# Editing an antibody against a helix-turn-helix protein

A charged protein surface poses a chemical problem: its polar groups are already well served by water, and a binder must replace the water it displaces with suitable partners. The target here, an HTH domain-containing protein from Bacteroidales, presents a largely helical site with basic and acidic side chains close together. All structures are computer models, and every effect on binding is predicted from them rather than measured.

Target sequence: MPRKKIAERYKSICELIKQNPSISAQQLSVALSVSDRTIERDLAKLQEIGTLIREGSDNGGRWLITK

Starting antibody Fv: VH: QVQLQQSGAEVMKPGASVKISCKGTGYTSDNYYIEWVKQRPGHGLERIGEILLDDDYVNYNEKFRGKATFTADKSSKTAYMQLSSLTSEDSAVYYCAREDPKYSAIAYWGQGTSVTVSS VL: DVLMTQTPLSLPVSLGDQASISCRSSQSLVTSTGNTFLEWYLQKPGQSPKLLIYKVTNRASGVPDRFSGSGSGTDFTLKISRVEAEDLGVYYCFQGRGDSGTFGGGTKLEIK

The two are predicted to dock like this:
């Protein structure tokens, strides 16, 4: 299970995605002050647990929140 | 500038436990994972796992679950790895390492801590 | 876990030779956003590993331009256009996709 601070980061990612479904890993990295590798790990986990779905191409896609 | 300073070499008996420290300086944020890496002579680099200092999150390579335990002291930016039930296979140099967000890659390495388990 | 297979295990060279080191992953290293977290490290005798290449092709600060990385998906290559004595040591590839990063087995670059 994610710890409290990681769970808060996941929530922030989802809030930013709701505001901009096409937000990039780089933009999330800047907004949350973590490396884009950390963002990519978070996005992969959120996809694994079913919170997010990636639509479209790698750089031209967007996110859907499926809670 | 970012530096990781590890504790000194250890000579241990089989069955004992050892705790290695990794103190970070030159940065103020705790949002980075500290990686732990094992290097036995002739075996290359092997990732043990990681700890996020600002959170109680740890993630172990399954091969080291039960062997390695990560803890941290956030106020001193120090990560610790304890190795339990030592055998000769635990004789190695152990590194701590941290990413540089500029590269999103591991770029800062401690100097290594040699652990020798002798009969 | 993602297995990283390096070849060759040992690469004897003469100074000035071109060297090429291969790294193959058991799964694609491309993330859903198109990033590829494949890194190359050099460990010189008695030293800690040093980052050479990140995200497949990018040289870290201070790395000479005779080092180049290439590849995609599962197949990656590090090339040294003209080997110098300071390049000798063991090279490791590393995949950093997800939370289960793994090193390749290493390639020792040594004098013939």
């Amino acid at each position: 299970m994610p710890r409290k601070k990681i769970a808060e980061r996941y929530k922030s990612i989802c809030e930013l995605i709701k505001q901009n479904p096409s937000i990039s890993a780089q933009q999330l990295s800047v907004a949350l002050s973590v490396s884009d590798r950390t963002i990519e790990r978070d996005l992969a986990k959120l996809q694994e647990i079913g919170t997010l779905i990636r639509e479209g191409s790698d750089n031209g896609g967007r996110w859907l929140i499926t809670k | 500038q970012v530096q990781l300073q590890q504790s000194g070499a250890e000579v241990m008996k089989p069955g004992a436990s050892v705790k290695i420290s990794c103190k970070g300086t030159g940065y103020t944020s705790d949002n980075y994972y500290i990686e732990w890496v094992k290097q036995r002579p002739g075996h290359g680099l092997e990732r043990i796992g990681e700890i996020l200092l600002d959170d109680d999150y740890v993630n172990y390579n399954e091969k080291f679950r039960g062997k390695a335990t990560f803890t941290a002291d956030k106020s001193s930016k120090t990560a610790y790895m304890q190795l339990s039930s030592l055998t000769s296979e635990d004789s190695a140099v152990y590194y701590c390492a941290r990413e540089d967000p500029k590269y999103s890659a591991i770029a800062y390495w401690g100097q290594g801590t040699s652990v020798t388990v002798s009969s | 876990d993602v297995l990283m297979t390096q070849t060759p295990l040992s690469l004897p060279v003469s100074l000035g030779d071109q060297a090429s080191i291969s790294c193959r992953s058991s799964q694609s290293l491309v993330t859903s956003t198109g990033n590829t977290f494949l890194e190359w490290y050099l460990q010189k005798p008695g030293q800690s590993p040093k980052l050479l290449i990140y995200k497949v092709t990018n040289r870290a600060s201070g790395v000479p331009d005779r080092f180049s990385g290439s590849g995609s998906g599962t197949d990656f290559t590090l090339k040294i256009s003209r080997v110098e004595a300071e390049d000798l040591g063991v090279y490791y590839c590393f995949q950093g996709r997800g939370d289960s990063g793994t090193f390749g087995g290493g390639t020792k670059l040594e004098i013939k």

Antibody residues are marked HC (heavy chain) or LC (light chain), and unmarked residues belong to the target. Numbering is sequential along each chain. Each edit is made on the best design so far and compared with it.

## Round 1: LC threonine 33 to lysine

Lysine at this CDR-L1 position leaves predicted affinity about the same. LC Thr33 hydrogen-bonds to Glu40 and rests against it and Trp63. Lysine keeps the packing but loses the bond, and forms no salt bridge despite its complementary charge. The starting design stays.

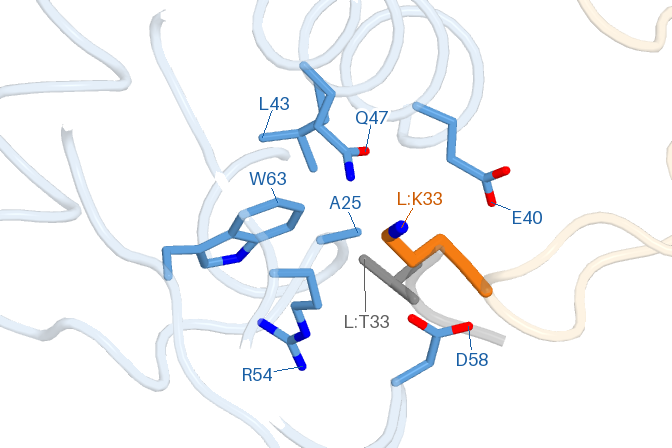
LC threonine 33 to lysine near Glu40 and Trp63, with the old side chain gray, the new one orange and target residues blue. Here and below, any dashes link polar atoms that lie close in one sampled model; the text goes by what most predictions agree on, which may be fewer bonds.

## Round 2: LC phenylalanine 37 to methionine

This edit makes a poorer predicted binder and is dropped. The CDR-L1 ring lies against Arg37 and Glu40, whereas methionine hardly reaches either. A broad, rigid ring probably covers these long side chains better than a flexible chain can.

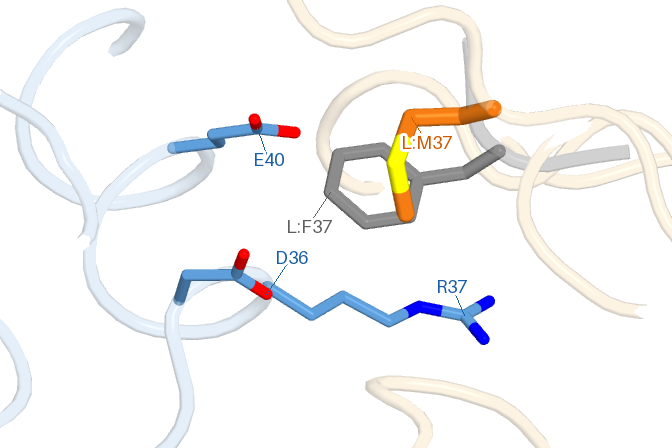
LC phenylalanine 37 to methionine beside Asp36, Arg37 and Glu40.

## Round 3: HC aspartate 54 to lysine

Predicted affinity falls with this charge reversal in CDR-H2. HC Asp54 nestles against Lys5 and forms a salt bridge with it. The new lysine makes almost no contact, plausibly because the positive charges repel. Aspartate stays.

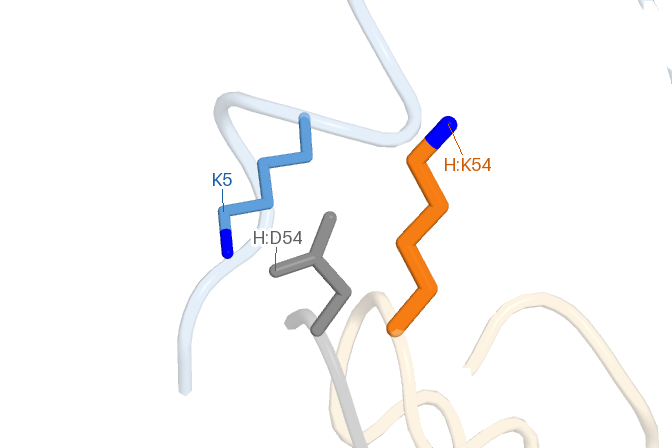
HC aspartate 54 to lysine beside Lys5.

## Round 4: LC glycine 96 to methionine

With methionine here in CDR-L3, predicted affinity rises. Glycine offers Arg37 only a backbone hydrogen bond, which methionine trades for side-chain packing. Salt bridges also appear from LC Glu39 to Arg37 and from LC Asp99 to Arg41, so the gain may reflect both added surface and better-placed charges. This becomes the best design so far.

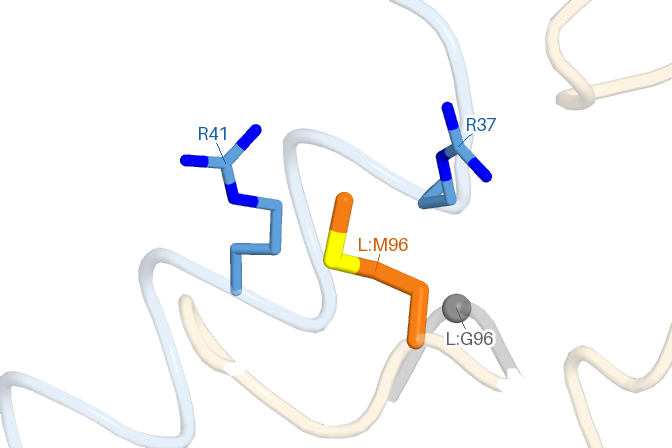
LC glycine 96 to methionine near Arg37 and Arg41.

## Round 5: LC threonine 31 to lysine

The lysine variant is a poorer predicted binder and is set aside. LC Thr31, in CDR-L1, both touches and hydrogen-bonds to Glu40; lysine only touches it. Neighboring residues also lose their packing with Arg54 and Trp63, suggesting that the longer side chain unsettles the loop.

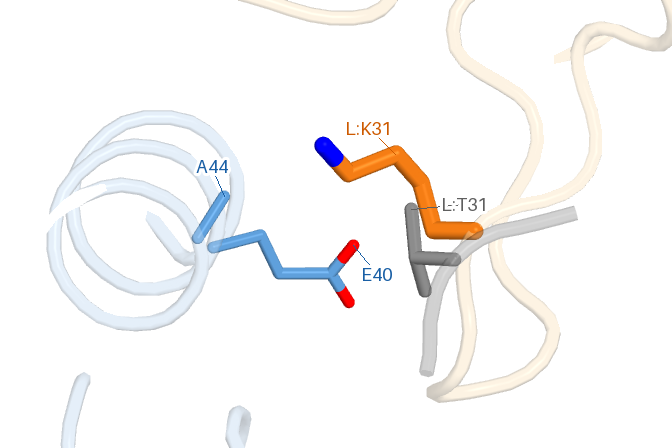
LC threonine 31 to lysine near Glu40 and Ala44.

## Round 6: HC serine 104 to aspartate

Predicted affinity holds steady after this CDR-H3 edit, which is not kept. Serine hydrogen-bonds to Asp36, while aspartate bonds to Ser35 and Arg37 instead. The antibody shifts on the target, and the bridge from HC Asp54 to Lys5 is among the contacts lost, so gains and losses may cancel.

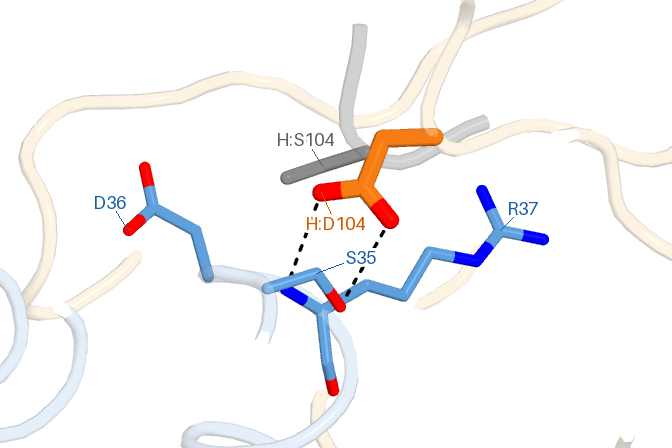
HC serine 104 to aspartate near Ser35, Asp36 and Arg37.

## Round 7: LC asparagine 35 to aspartate

This CDR-L1 edit makes little difference to predicted affinity. Asparagine touches and hydrogen-bonds to Glu40, whereas aspartate puts a negative charge near both Glu40 and Asp36. The contacts do not explain why this is tolerated. Asparagine remains.

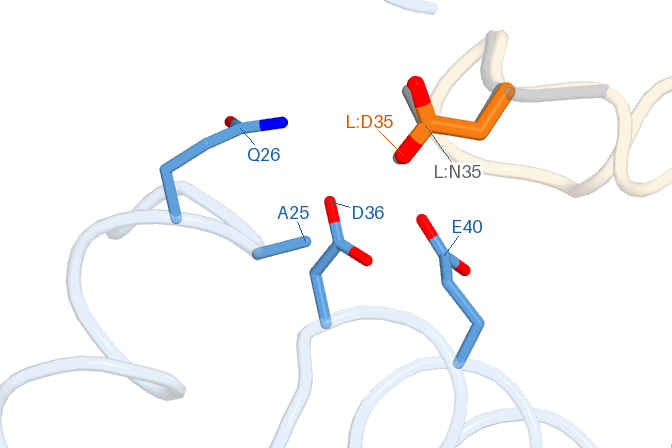
LC asparagine 35 to aspartate near Asp36 and Glu40.

## Round 8: HC aspartate 55 to methionine

Methionine at this CDR-H2 position gives a comparable predicted binder and is not adopted. HC Asp55 hydrogen-bonds to the backbone of Lys4, Lys5 and Ile6. Methionine gives up those bonds but lies along all three residues and Arg9, and this wider packing may compensate.

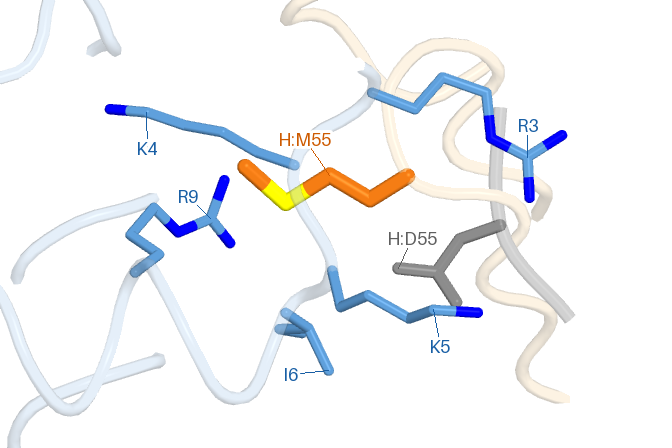
HC aspartate 55 to methionine near Lys4, Lys5, Ile6 and Arg9.

## Round 9: HC aspartate 55 to glutamate

Glutamate at the same position lowers predicted affinity, so aspartate stays. The longer acid still bonds to the backbone of Lys4 and Lys5, but not Ile6. Elsewhere, Arg41 loses its bonds to LC Gly98 and LC Asp99. The extra length may disturb the wider fit.

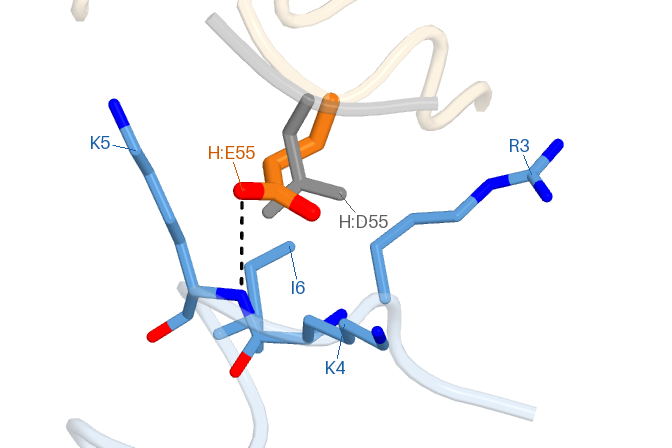
HC aspartate 55 to glutamate near Arg3, Lys4, Lys5 and Ile6.

## Round 10: LC glycine 34 to aspartate

Predicted affinity is essentially unchanged, and glycine is retained. This CDR-L1 residue only grazes Asp58, and aspartate brings a like charge close to it. Water may screen the repulsion at this edge of the interface.

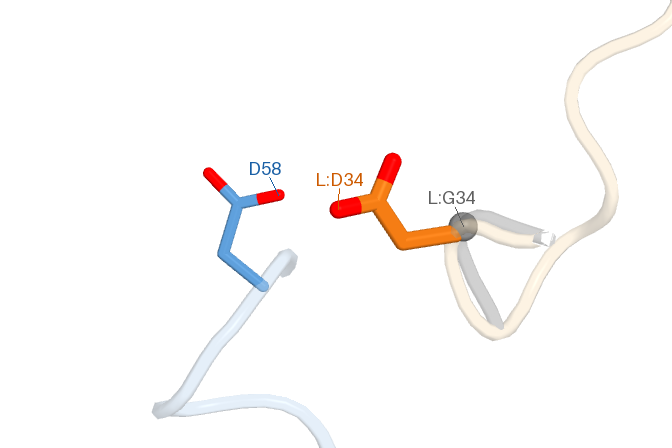
LC glycine 34 to aspartate beside Asp58.

## Round 11: HC leucine 52 to tyrosine

The tyrosine variant is about as good a predicted binder. It preserves this CDR-H2 residue's contact with Ile6 and adds a hydrogen bond to Arg9. That bond may be worth little more than the bonds to water it replaces. Leucine stays.

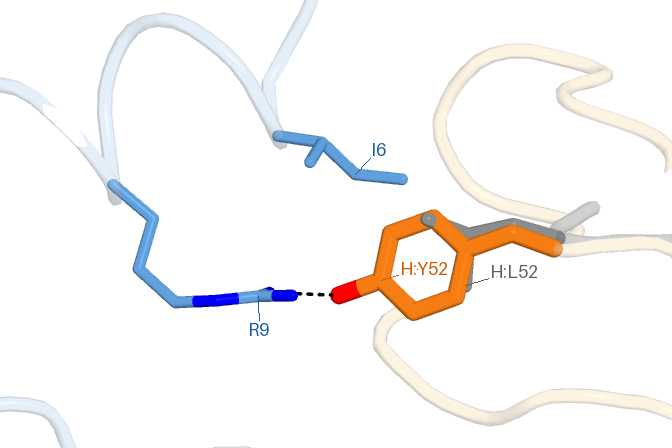
HC leucine 52 to tyrosine near Ile6 and Arg9.

## Round 12: HC glutamate 99 to serine

Predicted affinity falls sharply with serine here in CDR-H3. In the best design so far, HC Glu99 hydrogen-bonds to Ser35 and forms a salt bridge with Arg37. Serine manages only a hydrogen bond to Arg37, so both reach and charge probably matter. The edit is discarded.

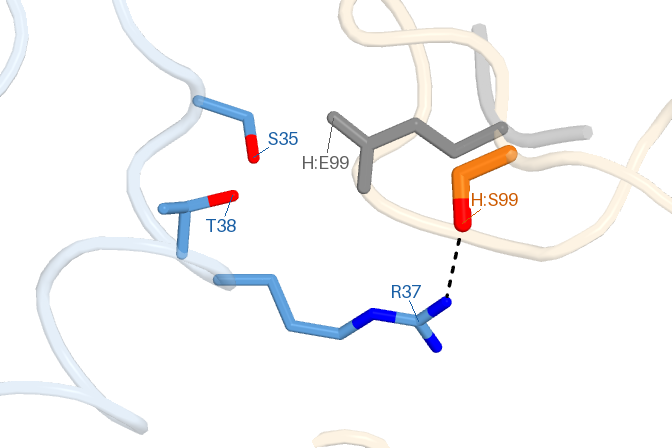
HC glutamate 99 to serine near Ser35, Arg37 and Thr38.

## Round 13: HC glutamate 50 to aspartate

Shortening this CDR-H2 acid yields a better predicted binder. Both versions form a salt bridge with Arg41, but with aspartate, HC Glu35 joins in. The shorter side chain may let the acids share the arginine more comfortably, although the added bridge also appears in rounds 2 and 6 without a net gain. The edit is carried forward alongside LC Met96.

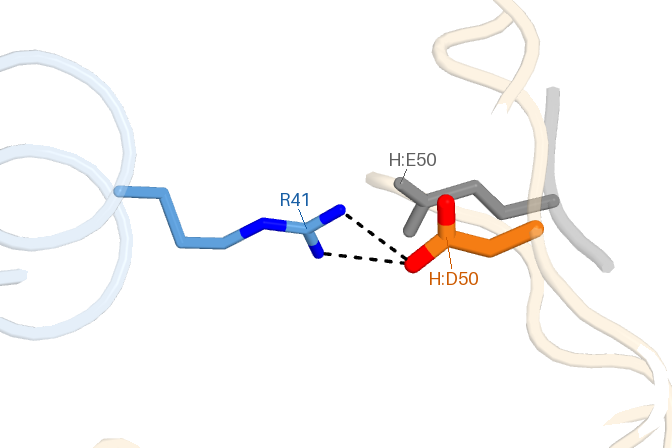
HC glutamate 50 to aspartate beside Arg41.

## Round 14: HC aspartate 55 to isoleucine

Isoleucine makes a poorer predicted binder and is not kept. Aspartate now touches Lys5 and Ile6 and bonds to their backbone, while isoleucine only touches Ile6. Unlike methionine, it seems to offer too little packing to offset the lost bonds.

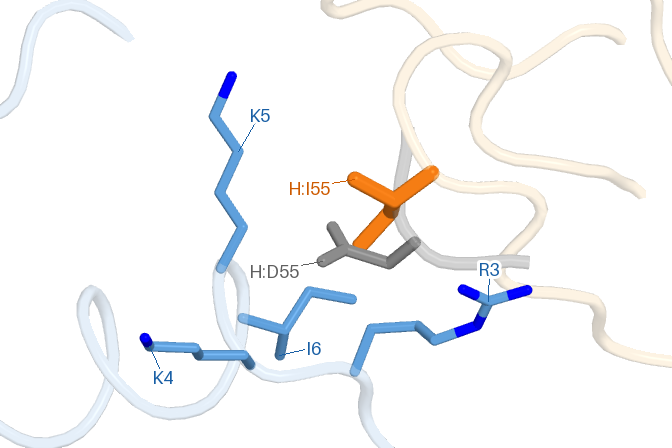
HC aspartate 55 to isoleucine near Lys5 and Ile6.

## Round 15: LC aspartate 99 to threonine

When threonine replaces this CDR-L3 acid, predicted affinity falls. The salt bridge to Arg41 disappears, and the neutral side chain scarcely meets the arginine, which likely explains the loss. Aspartate stays.

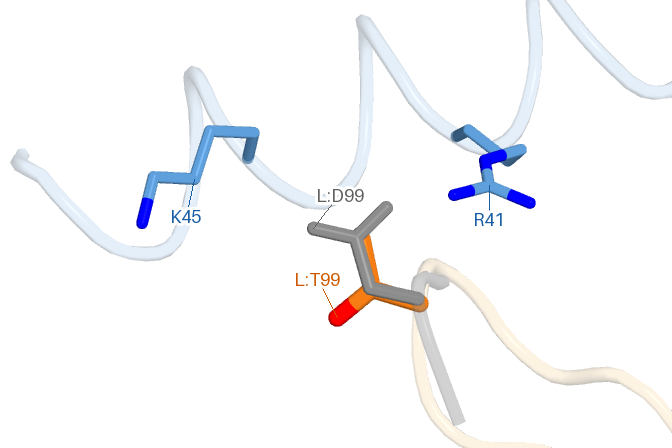
LC aspartate 99 to threonine near Arg41 and Lys45.

## The resulting design

The best design overall carries LC glycine 96 to methionine and HC glutamate 50 to aspartate. It is a far better predicted binder than the start, and its interface is modelled with confidence.

Final sequence: VH: QVQLQQSGAEVMKPGASVKISCKGTGYTSDNYYIEWVKQRPGHGLERIGDILLDDDYVNYNEKFRGKATFTADKSSKTAYMQLSSLTSEDSAVYYCAREDPKYSAIAYWGQGTSVTVSS VL: DVLMTQTPLSLPVSLGDQASISCRSSQSLVTSTGNTFLEWYLQKPGQSPKLLIYKVTNRASGVPDRFSGSGSGTDFTLKISRVEAEDLGVYYCFQMRGDSGTFGGGTKLEIK

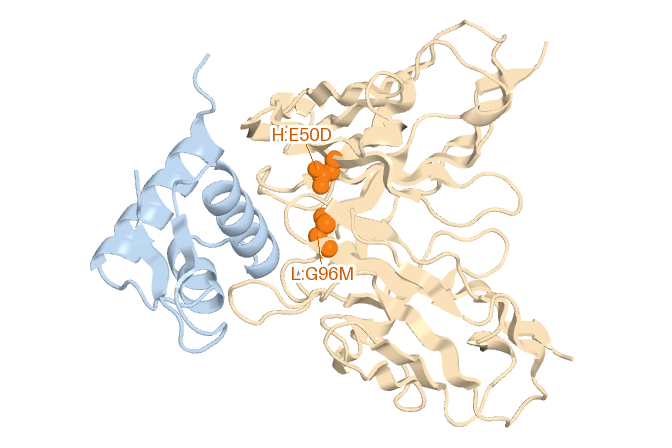
The final complex, with the target pale blue, the antibody pale orange and the changed side chains as orange spheres.

## What this target wants

The predictions favor surrounding Arg37 and Arg41 with acids and packing surface. HC Glu35, HC Asp50 and LC Asp99 pair with Arg41, LC Glu39 pairs with Arg37, and HC Glu99 reaches Ser35 beside it. Methionine at LC 96 lies against both arginines, and an aromatic ring at LC 37 covers Arg37 and Glu40.

Near the target's N-terminus, they favor an acid at HC 54 for Lys5 and a short acid at HC 55 for the backbone, with methionine an even trade there. Glu40 is best served by a small hydrogen-bonding residue at LC 31, while LC 33, 34 and 35 each tolerate the substitution tried.

The models argue against removing the acids at HC 54, HC 99 or LC 99, placing glutamate or isoleucine at HC 55, or assuming that a lysine near Glu40 will form a salt bridge.